# Editing a nanobody against a QdtA cupin domain protein

## The starting design and how it sits

The starting design is a 113-residue nanobody modelled against a loop-rich surface of a sugar 3,4-ketoisomerase QdtA cupin domain-containing protein from Flavobacteriaceae. All structures here, and all gains, losses and ties, are computational estimates rather than measurements.

Target sequence: MTSNMGLIKGNNFTDDRGTVHFVNDFSMESVVRLYEISPKDTSIIRAWQAHKEECKWFYCTKGSFKVNVVKIDDFESPSEDLTVNSFELNASHPEVLFIPGGYANGFKAISENSKLMVFSNFGLDASKQDDYRYDTNKWIKNW

Starting binder sequence: QVQLQESGGGLVQPGGSLRLSCAASGTTNGLSNMGWYRQAPGKERELVASILSARLMNYAESVEGRFTISRDNVKNTLYLQMNSLKPEDTAMYYCRDMRSGSWGQGTQVTVSS

Predicted starting complex, target first:
């Protein structure tokens, strides 16, 4: 798949009542599913999950995450030397990371008690049939 | 209930063009999570192009720059413009509403000299 992979920038507004974090350029037209991941601690690595067709949007709602994405050349036998694109998602600087089909993703919380919201254009059944997994150490040896 | 009907397939020489249409009914959110798939003989069905919003489309690497997915929400019709066709583009092409999982019946595209 061609890549629109990358960050959708958001912003904050603060007044006497608190702060609104927003990402107005995130189109949710295609979103049909969401879930939230709360890692037990910063040692937990979730990698690598890939989809040929499913698209995902990552948004950090608390704390921060390091997210790595890799464009897959061959889903059955991916090369060892693929480029790793790294991002930091931080609740204080709202951004949505768009990960189209054709990419693998992996992530780790940088701070304790972090929360990552995940949006998808696939329902659960379709997602299960488009799920590819690779060893955590395949493209990054030290998380 | 979503119903999808493809049309516009046919026989074309290498380098030629075709435009596929998919007439949709029963969709509930415009044509915002739609895809074109293809299945060549002996191959698995593969996603060729998808449209997620007015400004967000995805393409298989094999068709990027040659194929364009688009929609007309007034006519409730999805399109695939296919240019610079190659013999390897020969396949049955399917429209899919990715939100509901519904499929059309397909339209054959044959690229042969």
């Amino acid at each position: 798949m061609t890549s629109n992979m990358g960050l959708i920038k958001g912003n904050n507004f603060t007044d006497d009542r608190g702060t609104v974090h927003f990402v107005n350029d995130f189109s949710m037209e295609s979103v049909v599913r969401l879930y939230e991941i709360s890692p037990k601690d910063t040692s937990i690595i979730r990698a690598w999950q890939a989809h040929k067709e499913e698209c995902k949007w990552f948004y950090c709602t608390k704390g921060s995450f390091k997210v790595n994405v890799v464009k897959i050349d061959d889903f059955e036998s991916p090369s060892e030397d693929l480029t790793v694109n790294s991002f930091e998602l931080n609740a204080s600087h709202p951004e949505v990371l768009f990960i189209p089909g054709g990419y693998a993703n992996g992530f780790k919380a940088i701070s304790e008690n972090s929360k990552l919201m995940v949006f998808s254009n696939f329902g659960l059944d379709a997602s299960k049939q488009d799920d590819y997994r690779y060893d955590t150490n395949k493209w990054i040896k030290n998380w | 209930q979503v119903q999808l009907q493809e049309s516009g397939g046919g026989l074309v020489q290498p380098g030629g063009s075709l435009r596929l249409s998919c007439a949709a009914s029963g969709t509930t959110n415009g044509l915002s999570n739609m895809g074109w798939y293809r299945q060549a003989p002996g191959k698995e069905r593969e996603l060729v192009a998808s449209i997620l919003s007015a400004r967000l489309m995805n393409y298989a690497e094999s068709v990027e720059g040659r194929f364009t997915i688009s929609r007309d929400n007034v006519k409730n019709t999805l399109y695939l413009q296919m240019n610079s066709l190659k013999p390897e583009d020969t396949a049955m092409y399917y429209c899919r509403d990715m939100r509901s999982g519904s499929w059309g019946q397909g339209t054959q595209v044959t690229v042969s000299s």

Numbering runs sequentially along each chain, not by an antibody scheme.

In the binder's first variable loop, CDR1, N29 and S32 hydrogen-bond to the backbone of target E29, while N33 bonds to target N121. In CDR2, L52 nestles against target S30, C55, W57 and F98, and L56 also meets target F98. In CDR3, M98 rests on target F122 and R99 on target V32. The framework contributes too: Y37 and L47 meet target E53, while E61 and R71 form salt bridges with target K71 and E29, respectively.

Each variant is compared with the working design, the best so far, which is initially this starting sequence.

## Variant 1: S32→I

Binder S32, in CDR1, lies against target E29 and hydrogen-bonds to its backbone. Once S32→I is introduced, the predicted interaction weakens, so serine stays.

Isoleucine touches target E29 and S30 but has no hydroxyl to make the bond. Binder A54 gains a backbone hydrogen bond to target E29, while binder R71 and R99 lose their polar links to it. The new contacts apparently do not repay those losses.

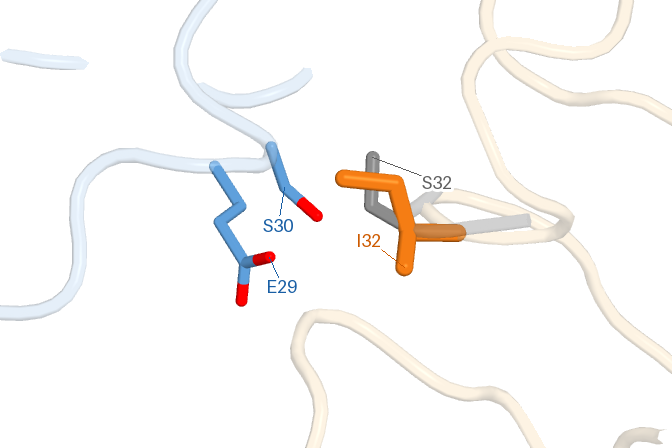
Binder S32→I beside target E29 and S30, with the old side chain gray, the new one orange and target residues blue. The close-ups each come from a single predicted structure, whose polar contacts are dashed; the text counts only contacts that most of the models share.

## Variant 2: N33→S and Y59→L

Binder N33, in CDR1, touches target S30 and hydrogen-bonds to the backbone and side chain of target N121. Binder Y59, in CDR2, only grazes target M1. Together, N33→S and Y59→L are predicted to render the binder far less potent at binding, and neither is kept.

The variant has no reliable modelled placement. Serine may be too short to reproduce asparagine's bonds, but the effects of the two edits cannot be separated.

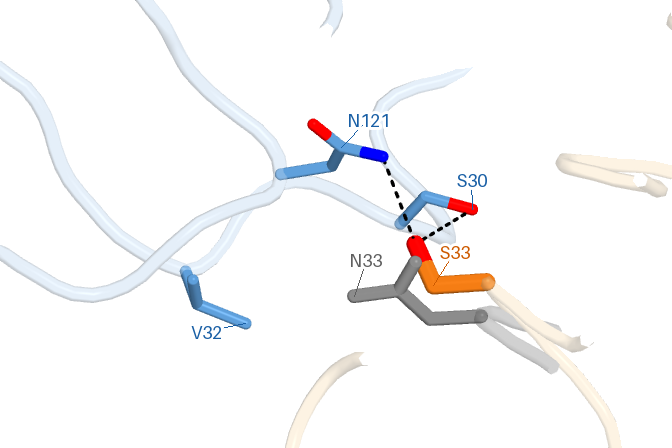
Binder N33→S with target S30, V32 and N121.

## Variant 3: S50→T and G101→E

Neither binder S50, in CDR2, nor G101, in CDR3, touches the target consistently. The binder with S50→T and G101→E is predicted to outbind the working design, and both edits carry forward.

T50 still makes no lasting contact, E101 brushes target A126, and binder L52 now reaches target N121. These small changes do not clearly explain the gain, and this variant cannot assign it to either edit.

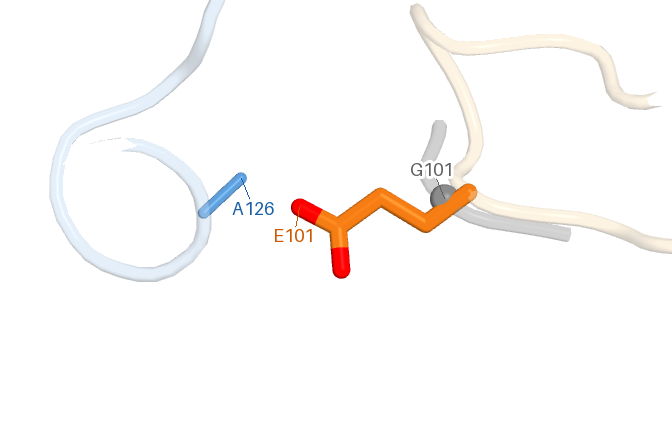
Binder G101→E with target A126.

## Variant 4: L52→F and R96→L

Binder L52 sits among target S30, C55, W57, F98 and N121, with a backbone hydrogen bond to S30. Binder R96, in CDR3, lightly touches target E53. Once L52→F and R96→L are introduced, the computed interaction weakens sharply, and both are dropped.

No dependable binding arrangement emerges. Phenylalanine may crowd a site that fits leucine, and R96→L removes a positive charge near an acidic residue. Either or both could be responsible.

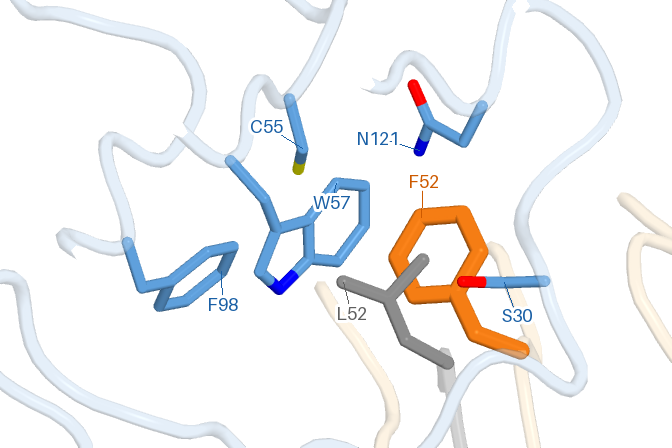
Binder L52→F with target S30, C55, W57, F98 and N121.

## Variant 5: S32→N

Binder S32 still hydrogen-bonds to the backbone of target E29. S32→N, which keeps the position polar, is expected to render the binder far less potent at binding, so serine remains.

Asparagine touches target E29 without making that bond, and binder N33 and L52 both lose their backbone hydrogen bonds to target S30. Since larger polar and nonpolar side chains both disturb nearby contacts, small size probably matters here.

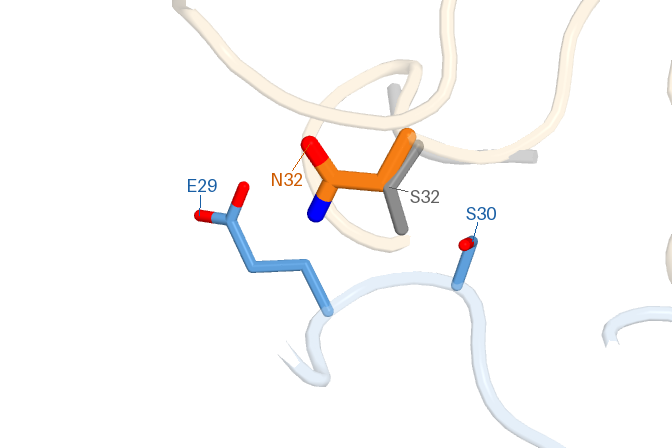
Binder S32→N with target E29 and S30.

## Variant 6: N33→Y and L52→D

Binder N33 bonds to target S30 and N121, while binder L52 touches both and covers target C55, W57 and F98. The binder with N33→Y and L52→D is predicted to underperform the working design and is set aside.

The binder shifts on the target. Y33 bonds to the backbone of target E53 and lies against C55, N121 and F122, while D52 only skims target S30 and W57. Binder S53, L56 and M57 gain contacts, but binder S32 lets go of target E29. Replacing leucine with a charge beside a nonpolar patch is plausibly costly, although the tyrosine may contribute.

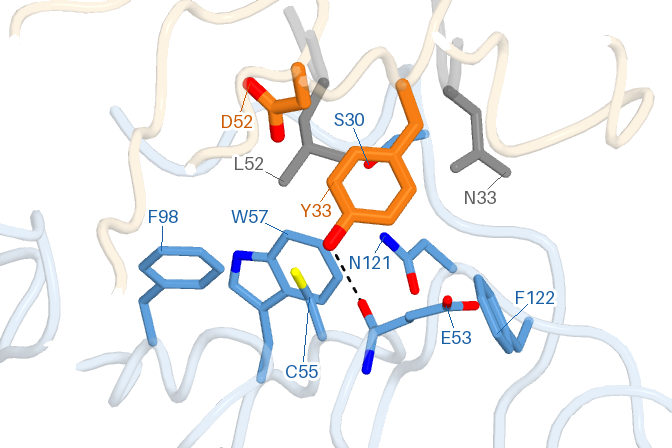
Binder N33→Y and L52→D with target S30, E53, C55, W57, F98, N121 and F122.

## Variant 7: S100→T

Binder S100, in CDR3, has no persistent partner on the target. Once S100→T is introduced, the modelled interaction strengthens, and the edit joins the working design.

Threonine finds no partner either. Elsewhere, binder S53 comes to rest against target E29, and binder R99 loses its bond to that residue's backbone. The branched side chain might influence the loop's shape, but the contacts do not explain the gain.

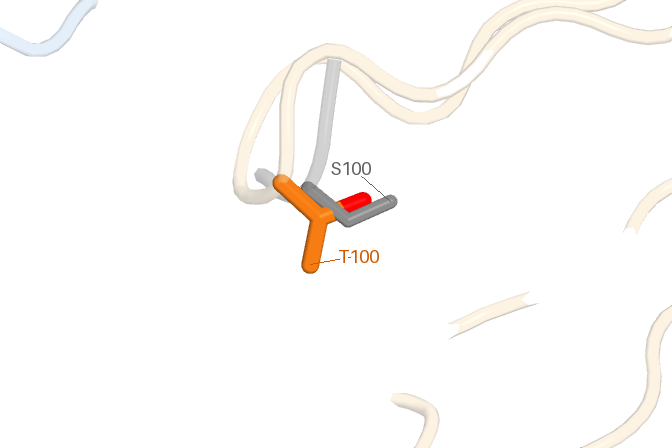
Binder S100→T, with no target residue near enough to draw.

## Variant 8: R96→K

In the working design, binder R96 now forms a salt bridge with target E53. R96→K is predicted to leave the binder about equally potent at binding, so arginine is retained.

Lysine makes no consistent target contact, and binder S53 loses touch with target E29. This particular salt bridge therefore seems dispensable, at least while the position stays positively charged.

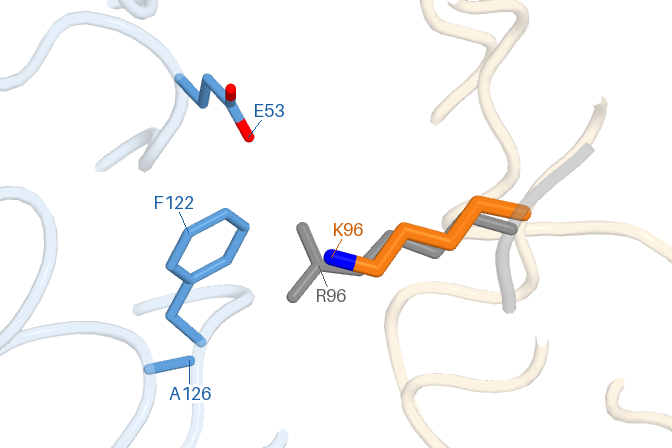
Binder R96→K with target E53, F122 and A126.

## Variant 9: N33→D

Binder N33 hydrogen-bonds to the backbones of target S30 and N121 and to the N121 side chain. The binder with N33→D is predicted to underperform the working design by a wide margin, and the edit is discarded.

Aspartate bonds only to target S30. The binder shifts, gaining contacts through its residues 56 to 58, while its N29 and S32 lose their bonds to target E29. Aspartate resembles asparagine in shape, but its charged side chain cannot donate hydrogen bonds to backbone carbonyls, which probably unsettles CDR1.

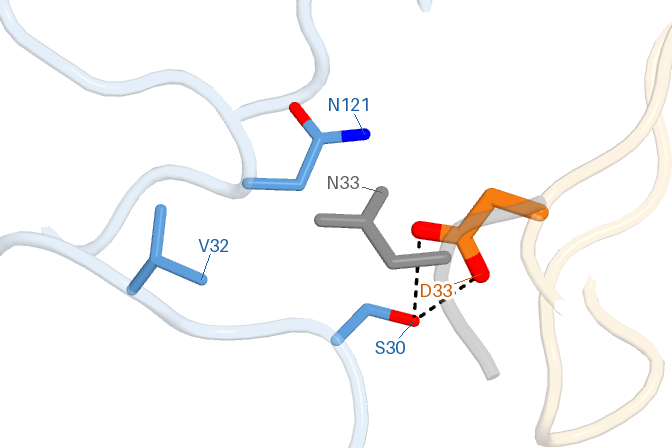
Binder N33→D with target S30, V32 and N121.

## Variant 10: R96→Q

Here binder R96, the salt-bridge partner of target E53, becomes polar but neutral. Once R96→Q is introduced, the predicted interaction weakens, and arginine stays.

Glutamine has no stable target contact. In CDR1, S32 trades its bond to the target E29 backbone for one to the side chain, and N33 loses its bond to the target S30 backbone. Lysine also lacks the salt bridge yet is tolerated, suggesting that positive charge near target E53 is what counts.

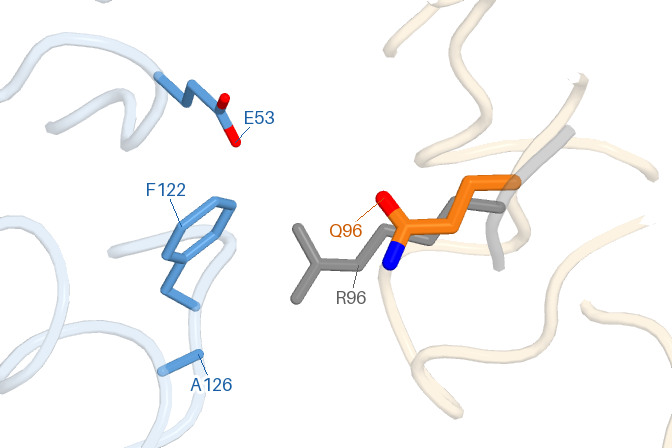
Binder R96→Q with target E53, F122 and A126.

## Variant 11: N58→L

Binder N58, in CDR2, makes only glancing contact with target M1 through N4, C55, F98 and P100. The binder with N58→L is expected to outbind the working design, and the edit carries forward.

Leucine settles against target F98, with no other contact changes. It likely extends the nonpolar cover that binder L52 and L56 give this aromatic ring, a role poorly suited to a polar amide.

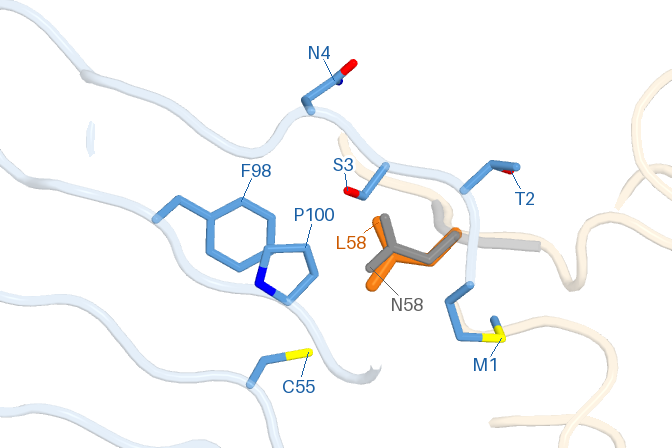
Binder N58→L with target M1 through N4, C55, F98 and P100.

## Variant 12: T50→R

Binder T50, in CDR2, just brushes target M1. T50→R is predicted to render the binder much less potent at binding, so threonine remains.

Arginine lies against target E53 and bonds to its backbone, but forms no salt bridge, and binder L52 loses contact with target N121. A long, charged side chain may be hard to accommodate here. New contacts do not necessarily pay for crowding or for stripping water from a charge.

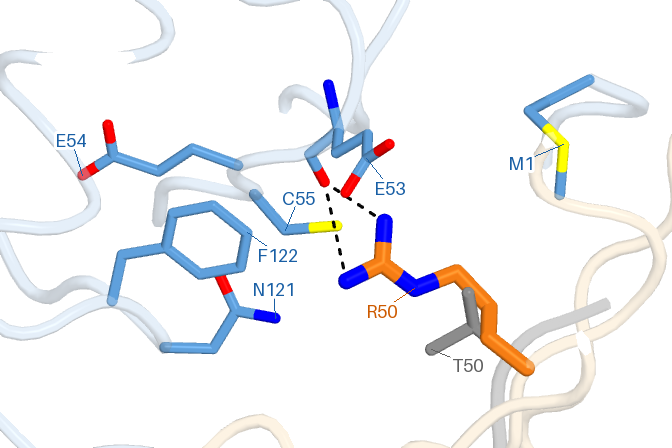
Binder T50→R with target M1, E53, E54, C55, N121 and F122.

## Variant 13: E101→V

Binder E101, in CDR3, has only a faint contact with target A126. Once E101→V is introduced, the computed interaction weakens, and glutamate is kept.

Valine makes no lasting contact, and the other contacts are unchanged, so they offer little explanation. Glutamate's charge or its compatibility with water may suit this edge of the interface better.

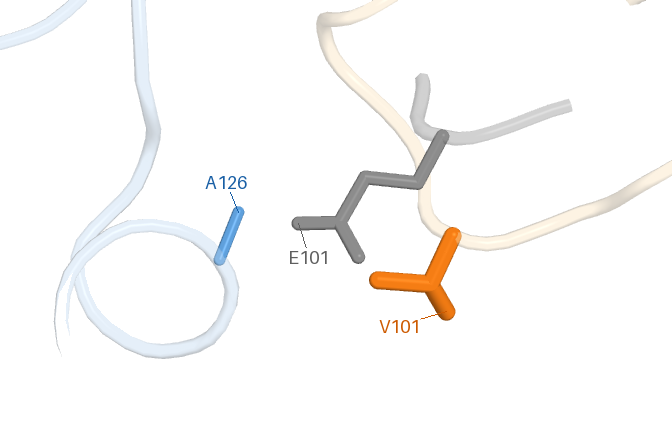
Binder E101→V with target A126.

## Variant 14: R99→Y

Binder R99, in CDR3, rests on target V32. R99→Y is expected to render the binder less potent at binding and is not adopted.

Tyrosine also rests on target V32, but binder N33 loses its hydrogen bond to the target S30 backbone. The cost may come from a rigid ring disturbing that network, or from losing arginine's charge.

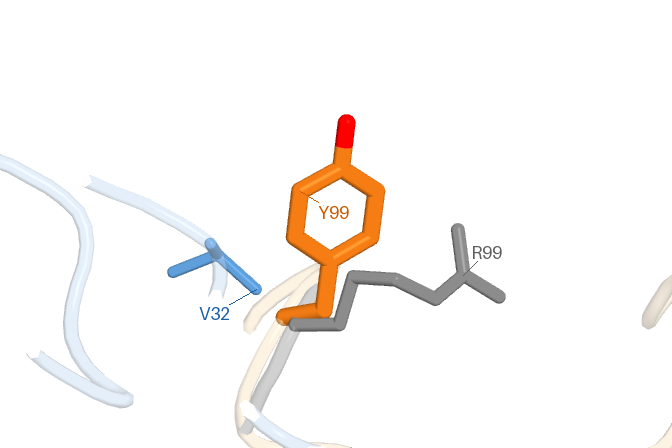
Binder R99→Y with target V32.

## Variant 15: L56→Q

Binder L56, in CDR2, lies against target N4 and F98. The binder with L56→Q roughly matches the working design in predicted binding, so leucine stays.

Glutamine keeps the contact with target F98. Binder M57 gains a backbone hydrogen bond to target N4, while binder L52 loses contact with target C55 and N121. These changes may offset one another, and position 56 appears to tolerate a polar side chain.

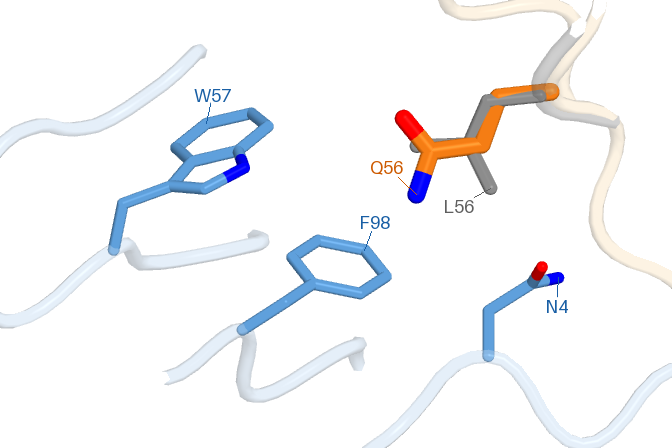
Binder L56→Q with target N4, W57 and F98.

## Variant 16: L58→S and E101→V

Binder L58 sits against target F98, and binder E101 grazes target A126. Once L58→S and E101→V are introduced, the predicted interaction weakens greatly, and neither edit is kept.

Serine bonds to the backbone of target T2 but leaves F98, while valine again finds no partner. Binder N33 loses its bond to the target S30 backbone, and binder L52 loses contact with target N121. Because E101→V alone costs less, removing the nonpolar side chain at 58 probably adds to the loss.

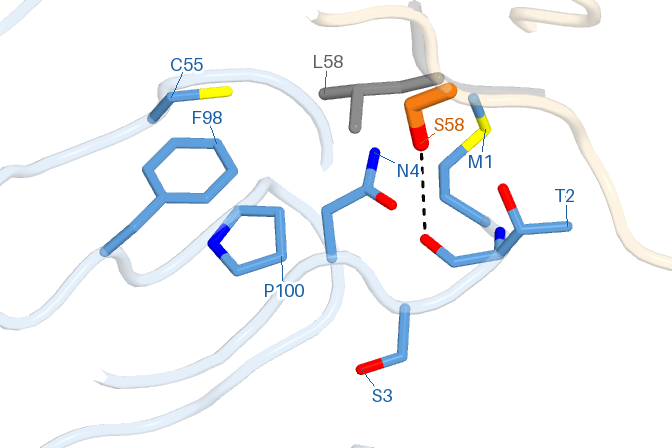
Binder L58→S with target M1 through N4, C55, F98 and P100.

## Variant 17: I51→L

Binder I51, in CDR2, makes only marginal contact with target S30. I51→L is predicted to leave the binder about equally potent at binding, and isoleucine is retained.

Leucine makes the same marginal contact. Exchanging similarly sized nonpolar side chains probably changes little of the surface presented to the target.

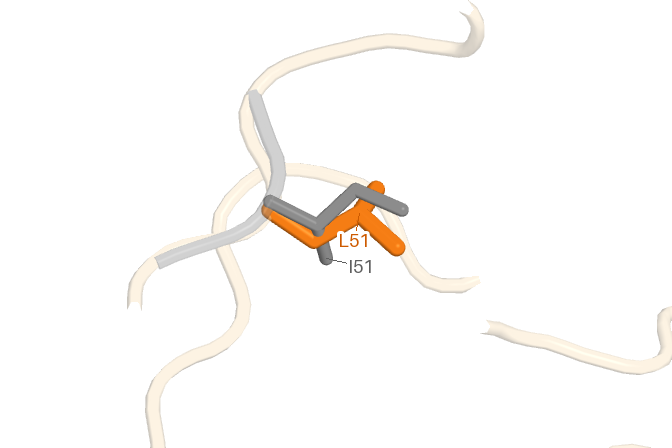
Binder I51→L, with no target residue near enough to draw.

## The final design

The best design overall carries S50→T, N58→L, S100→T and G101→E. Its predicted binding is far better than that of the starting design, and its interface is modelled with confidence.

Final binder sequence: QVQLQESGGGLVQPGGSLRLSCAASGTTNGLSNMGWYRQAPGKERELVATILSARLMLYAESVEGRFTISRDNVKNTLYLQMNSLKPEDTAMYYCRDMRTESWGQGTQVTVSS

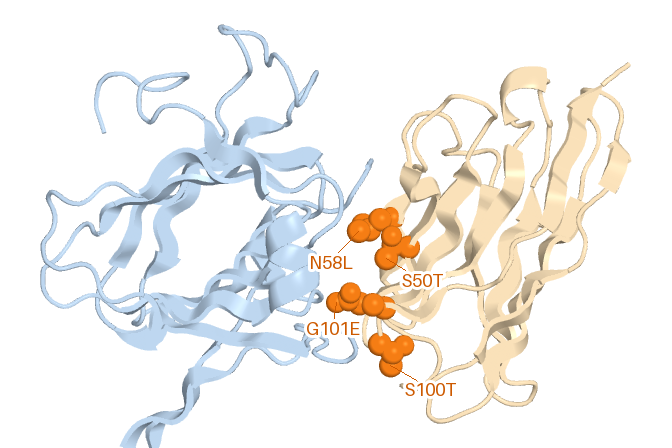
The whole final complex, with the target pale blue, the binder pale orange and side chains that differ from the start as orange spheres.

## What this target wants from a binder

The predictions favor a precise polar fit around target E29, S30 and N121. That means a small serine at binder position 32 and an asparagine, able to donate hydrogen bonds, at 33. Alongside, they favor nonpolar cover for target C55, W57 and F98, with leucine at binder position 52 and another at 58 against F98. The evidence for 52 comes only from its contacts and from paired edits.

Near target E53, binder position 96 does best with a positive charge, either arginine or lysine. Binder R99, T100 and E101 are also favored over the alternatives tried, for less clear reasons, while position 56 tolerates glutamine and 51 tolerates leucine. Binder N29, Y37, L47, E61, R71 and M98 contact the target in both the starting and final models but are untested.

The predictions argue against enlarging binder S32, placing an acid at 33, putting arginine at 50, neutralizing 96 or making 58 small and polar. Across these variants, a new contact tends not to help when it comes at the expense of the hydrogen bonds around target E29 and S30.